Substitutions in a minibinder against translation initiation factor IF-1

The target was bacterial translation initiation factor IF-1: MVVHLEGLMAKEENVEMQGTVLETLPNTVFRVELENGHVITAHISGKMRKNYIRILTGDKVTVELTTYDTEKGRITFRSR

The starting binder was: GKSKKELYDEAFDDLHRFSEEAKKLLKEGGLSEEEEERIYKENDRRYNIADNAWDEMLEEMKEQQ

The two are predicted to dock like this:
């Protein structure tokens, strides 16, 4: 119970989770499998795009999710 | 008027649907260079709206807490 929600603080508007990119869509939208196994659709952040960060299938990413919607997110960081 | 969350949901859904269609069209081939450029330009326009709407949604949620 508490363990699955400990990253969702009542006073925060978003949550960050790690995931792996499963599929890319032209050139801003991605399907991502989160570390909990859930698959979401996310868009790359404008900051990453301005820095020419390329995201490919298989890349490890950090996804920003809201507490309201568990199906949509924003990719904010790419790790290798 | 619509909340920032509703505006984001609409902008993202539009971007996602367009991106799915774009992938299919680009994969099928037969498009001129101009047609492909138009597709990427239209995707970029929708993307910018959605990314901005995400930031506004987070600001609204923060203000309501």
């Amino acid at each position: 119970m508490v363990v699955h929600l400990e990253g969702l603080m009542a006073k925060e508007e978003n949550v960050e989770m790690q995931g792996t990119v499963l599929e890319t869509l032209p050139n801003t939208v991605f399907r991502v499998e989160l570390e909990n196994g859930h698959v979401i659709t996310a868009h790359i952040s404008g900051k990453m795009r301005k820095n020419y960060i390329r995201i490919l299938t298989g890349d490890k990413v950090t996804v920003e999710l809201t507490t309201y919607d568990t199906e949509k997110g924003r990719i904010t960081f790419r790790s290798r | 008027g619509k909340s920032k969350k509703e505006l984001y949901d609409e902008a993202f859904d539009d971007l996602h649907r367009f991106s799915e269609e774009a992938k299919k069209l680009l994969k099928e081939g037969g498009l001129s260079e101009e047609e492909e450029e138009r597709i990427y330009k239209e995707n970029d326009r929708r993307y910018n709206i959605a990314d901005n709407a995400w930031d506004e949604m987070l600001e609204e949620m923060k203000e309501q807490q």

All structures and binding effects described here were predicted by computation, and none was measured in an experiment.

1. The first substitution was W54H, in the binder's second helix. The tryptophan had lain against target H43, E64, L65, T66, G73 and R74, with a hydrogen bond to E64. The predicted effect was positive, and this became the working design. The smaller histidine kept contact with target H43, E64 and R74 and formed a hydrogen bond to R74, which may have offset the lost packing.

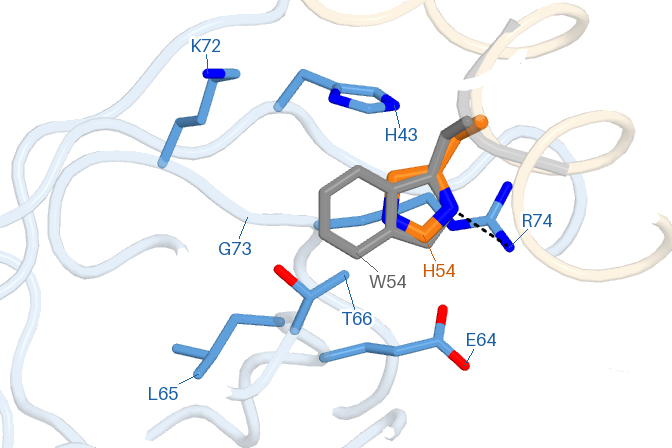
W54H is shown with the old side chain in gray, the new one in orange, and target residues including H43, E64 and R74 in blue. In every panel, a dashed line is a polar contact in that particular model; some don't hold up in repeat predictions, and the text doesn't count them.

2. H16L replaced a first-helix histidine that rested on target T41. The modelled interaction was essentially unchanged, and the working design kept H16. Leucine also rested on T41, suggesting that either side chain could cover this spot.

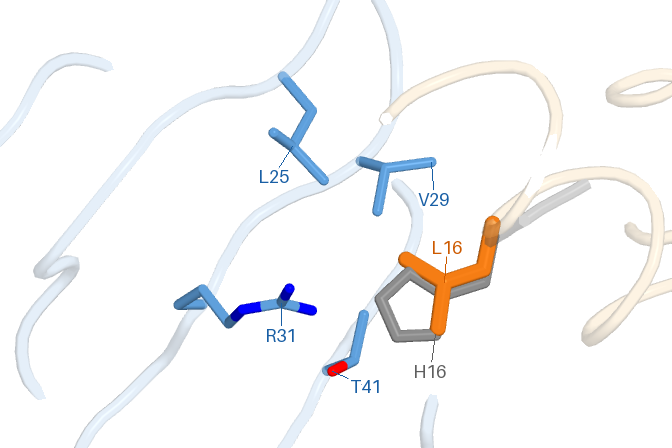
H16L is shown with target L25, V29, R31 and T41.

3. Y8F removed the hydroxyl from a first-helix tyrosine that leaned on target K72. The modelled interaction got weaker, so Y8 stayed. Phenylalanine only grazed target H43 and K72, and binder H54 lost its hydrogen bond to target R74. Either loosening could have contributed.

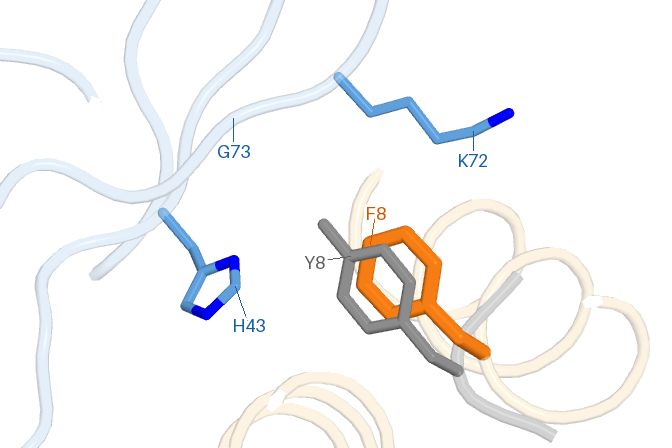
Y8F is shown with target H43, K72 and G73.

4. In the second helix, N43L replaced an asparagine that hydrogen-bonded to target T28 and the backbone of P26. This step had a negative predicted effect and was dropped. Leucine touched P26, but a hydrocarbon side chain cannot make those bonds, which probably accounted for the cost.

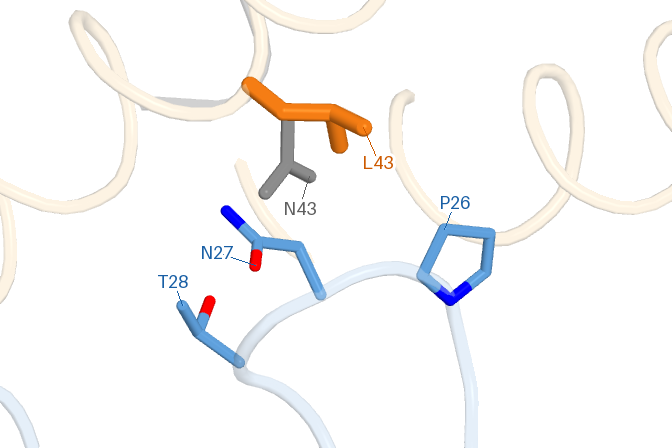
N43L is shown with target P26, N27 and T28.

5. N48E+H54W+E60Y altered the second helix. Binder N48 had brushed target R49, H54 had contacted target H43, E64 and R74, and E60 had no lasting partner. Together they made the modelled interaction weaker, and none was kept. Tryptophan regained its broad footprint in place of histidine's bond to R74, while E48 and Y60 made no stable contact. The loss could not be assigned to any one substitution.

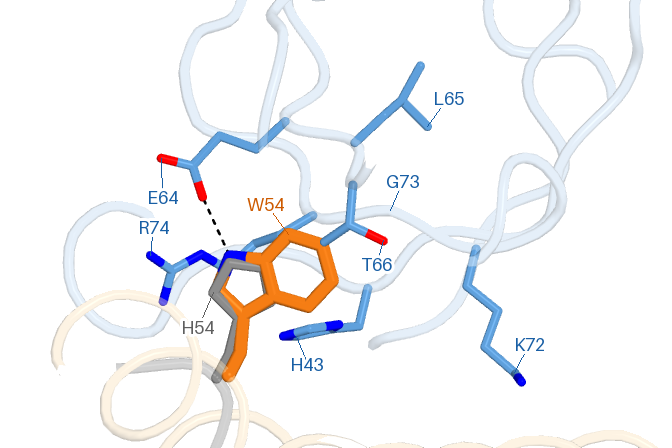
H54W is shown with target residues including H43, E64, T66 and R74.

6. Y8I+A22Q+Y47F involved both helices. Binder Y8 had touched target K72, and A22 had skimmed target P26. Binder Y47 had nestled against target T28, H43, I44 and R49 while hydrogen-bonding to the backbone of I44, S45 and G46. The predicted effect was strongly negative, and the set was discarded. No reliable bound arrangement emerged. Removing the Y47 hydroxyl was a plausible cause, though it was never tested alone.

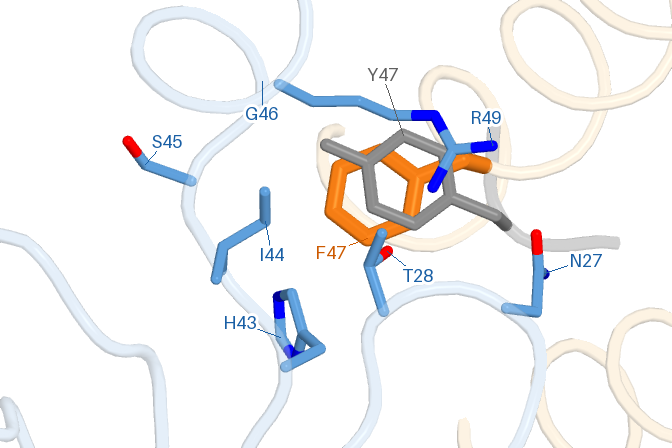
Y47F is shown with target residues including T28, I44, S45, G46 and R49.

7. K23Q neutralized a first-helix lysine that formed a salt bridge with target E23 and lay across L25 and P26. The modelled interaction became much weaker, and lysine was retained. Glutamine kept the packing and hydrogen-bonded to target E23 and the T24 backbone, while binder E20 lost contact with target L25. The missing charge may have mattered in this design, but the contacts did not readily explain so large a drop.

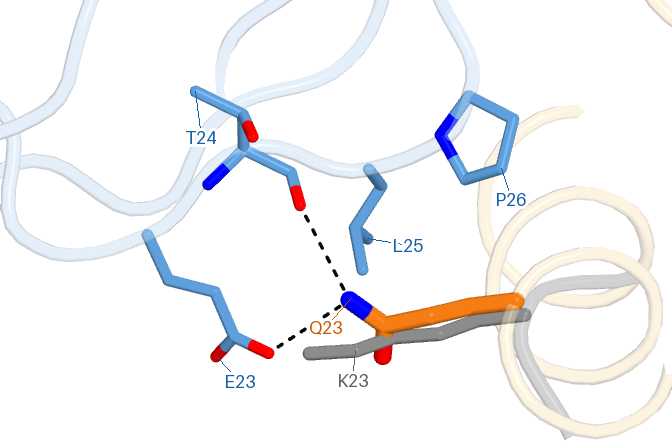
K23Q is shown with target E23, T24, L25 and P26.

8. D51H changed a second-helix aspartate that packed against target H43, hydrogen-bonded to it and to the G46 backbone, and paired with the charge of R74. A large negative predicted effect followed, so D51 stayed. The variant could not be placed on the target with confidence. A bulkier, mostly neutral ring probably could not reproduce the carboxylate's polar network.

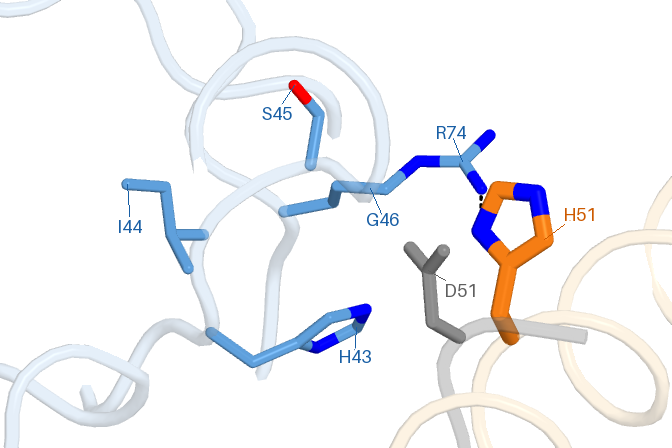
D51H is shown with target H43, I44, S45, G46 and R74.

9. A50Y enlarged the neighbouring alanine, which had only lightly touched target H43. The modelled interaction got far weaker, and the substitution was set aside. There was no trustworthy bound structure to inspect, but tyrosine may have been too large to fit between the helix and the target.

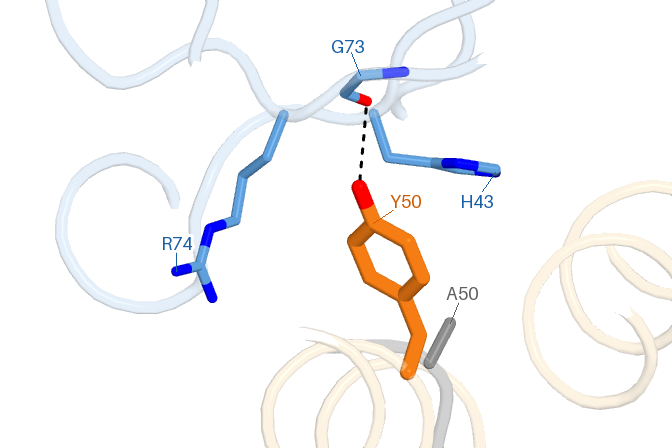
A50Y is shown with target H43, G73 and R74.

10. Q65F changed the binder's last residue, a loop glutamine in faint contact with target K11 and E12. The predicted effect was negative, and glutamine remained. Phenylalanine settled against target A10, a contact that did not explain the result.

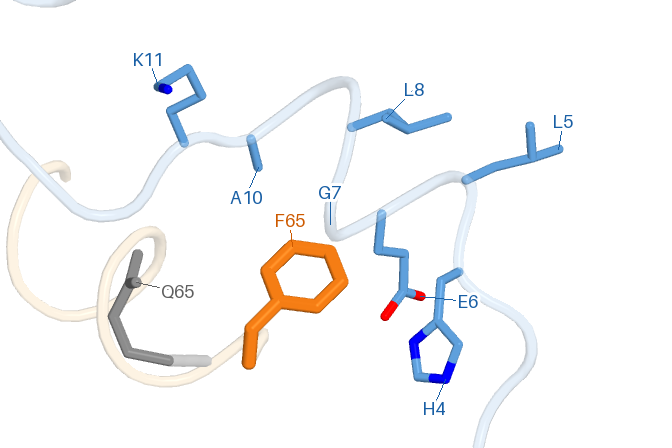
Q65F is shown with target residues including L8, A10 and K11.

11. D55N converted a second-helix aspartate, salt-bridged to target R74, into its amide. This made the modelled interaction much weaker and was not carried forward. The binder's placement became uncertain. Because asparagine is nearly the same size as aspartate, the likely loss was the negative charge facing R74.

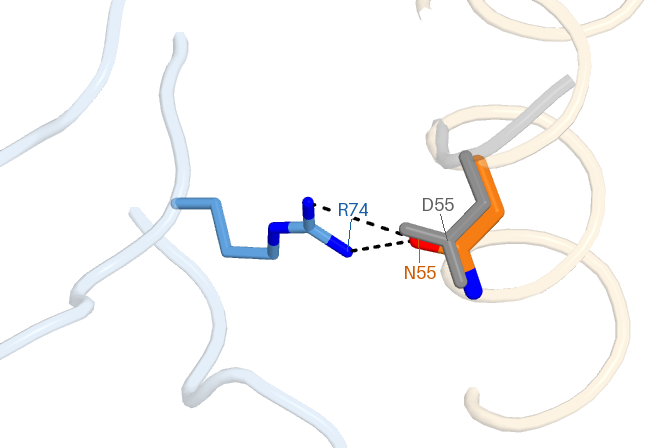
D55N is shown with target R74.

12. L58V shortened a second-helix leucine that sat against target N14. Its predicted effect was negative, leaving the working design as it was. Valine scarcely reached N14, and its lower preference for helices may have added to the cost.

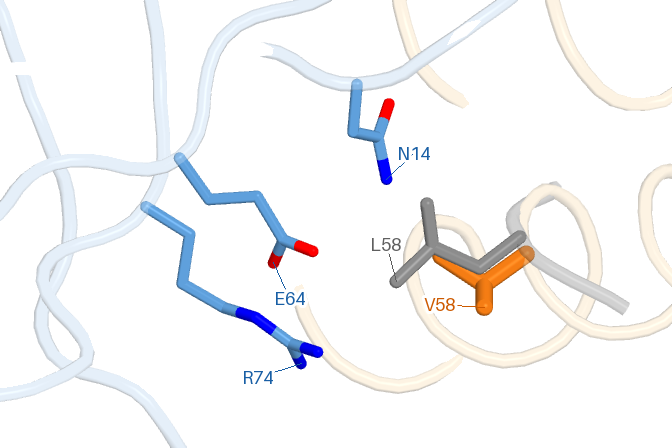
L58V is shown with target N14, E64 and R74.

13. The next step was Y8F+H54W+K62R. Binder Y8 had leaned on target K72, H54 had contacted target H43, E64 and R74, and K62, late in the second helix, had no persistent contact. The modelled interaction got stronger, and all three entered the working design. F8 packed against target H43 and K72, W54 recovered its broad patch and added K72, and R62 reached target E13. Y8F alone and H54W in other company had been unfavorable, so the two rings may have fitted better together. Arginine may also have contributed, and no variant separated these possibilities.

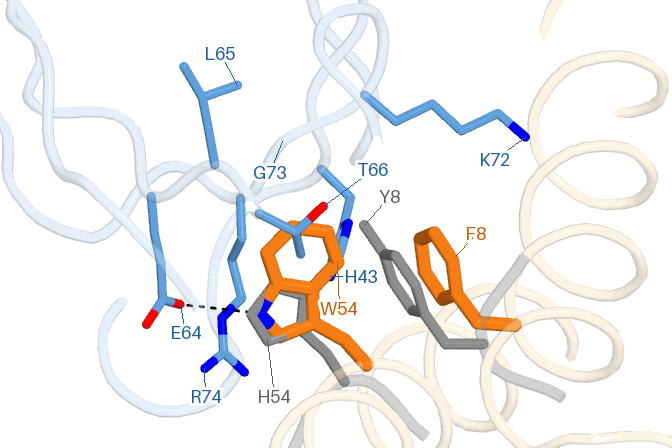
H54W and Y8F are shown with target residues including H43, E64, K72 and R74.

14. H16L was tried on this new working design, again replacing the histidine on target T41. The predicted effect was positive, and leucine was carried forward. It still covered T41, while binder E20 traded its contact with target L25 for a salt bridge to R31 and binder A22 closed onto target P26. These gains had not appeared in step 2, so the benefit probably came through neighbouring residues and depended on the surrounding sequence.

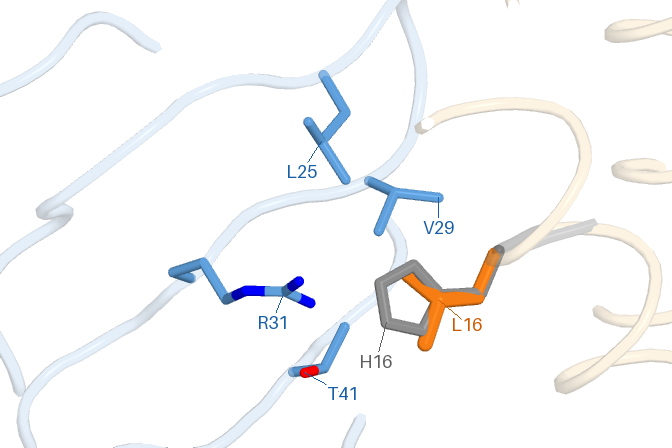
H16L is shown with target L25, V29, R31 and T41.

15. W54N replaced the tryptophan that spanned target H43, E64 to T66 and K72 to R74 and hydrogen-bonded to E64. The modelled interaction was far weaker, so tryptophan stayed. Asparagine touched only H43 and R74, and binder F8 and F12 both lost contact with target H43. It apparently offered neither tryptophan's broad surface nor the ring and R74 hydrogen bond that histidine had supplied.

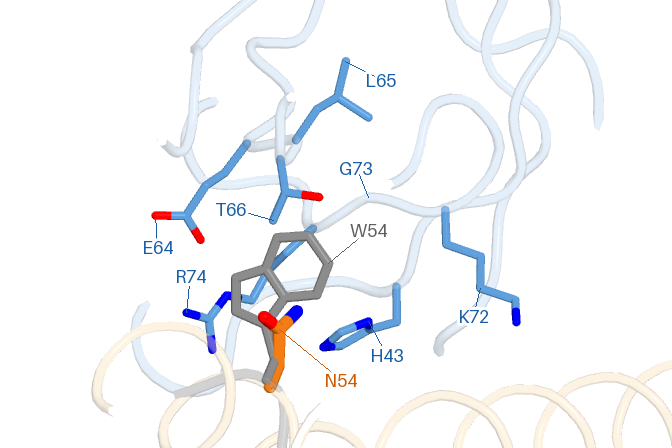
W54N is shown with target residues including H43, E64, K72 and R74.

16. In R17A+K23N+Q64L, binder R17 in the first helix and Q64 in the terminal loop had no regular target partners. Binder K23 had bridged to target E23, bonded to the T24 backbone and lain across L25 and P26. The predicted effect was about neutral, and the set was not adopted. N23 kept only the packing, A17 remained unengaged, and L64 grazed target Y68. Opposing effects could have been hidden within the combination.

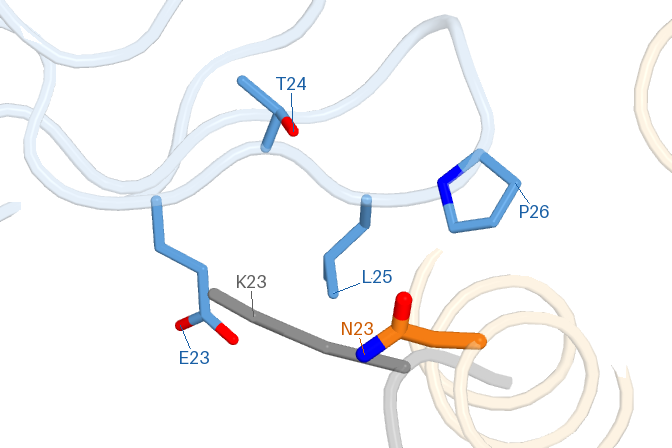
K23N is shown with target E23, T24, L25 and P26.

17. K23N was then made alone, replacing the same lysine beside target E23 to P26. The modelled interaction stayed about level, and the working design kept lysine. Asparagine again touched L25 and P26 without the polar bonds. The salt bridge therefore seemed dispensable here, and charge loss could not be a general explanation for step 7, where both the replacement and the surrounding sequence differed.

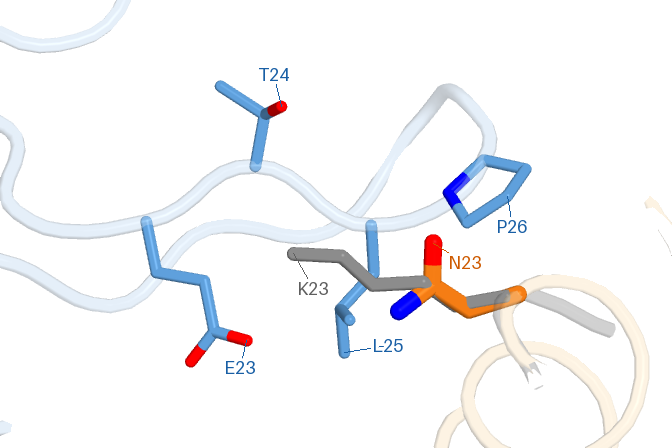
K23N is shown beside target E23, T24, L25 and P26.

The best design came from step 14 and differed from the start by Y8F+H16L+K62R. Its interface was predicted with confidence, and its modelled interaction was much stronger than the starting binder's. Its sequence was: GKSKKELFDEAFDDLLRFSEEAKKLLKEGGLSEEEEERIYKENDRRYNIADNAWDEMLEEMREQQ

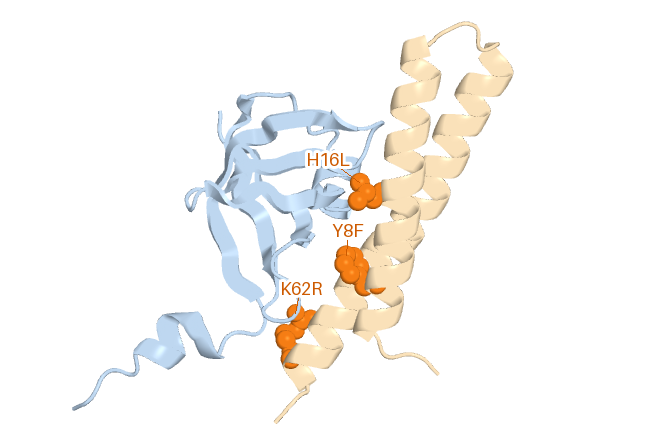
The whole final complex is shown with the target in pale blue, the binder in pale orange, and side chains that differ from the start as orange spheres.

Against IF-1, the predictions favored aromatic binder residues around target H43 and K72, supplied by F8, F12 and W54. Positions 8 and 54 appeared to depend on context: tyrosine suited the design with H54, while phenylalanine succeeded alongside W54 and R62. In that setting, leucine at 16 was preferred against target T41, and position 23 accepted lysine or asparagine over target L25 and P26, although glutamine had fared badly earlier.

The predictions also favored keeping the second helix's polar groups: aspartates at 51 and 55 facing target R74, asparagine at 43 bonding to target P26 and T28, and probably tyrosine at 47 reaching the target backbone from I44 to G46. They argued against losing those charges or hydrogen bonds, adding bulk at binder position 50, placing asparagine at 54, shortening L58, or ending the chain with phenylalanine.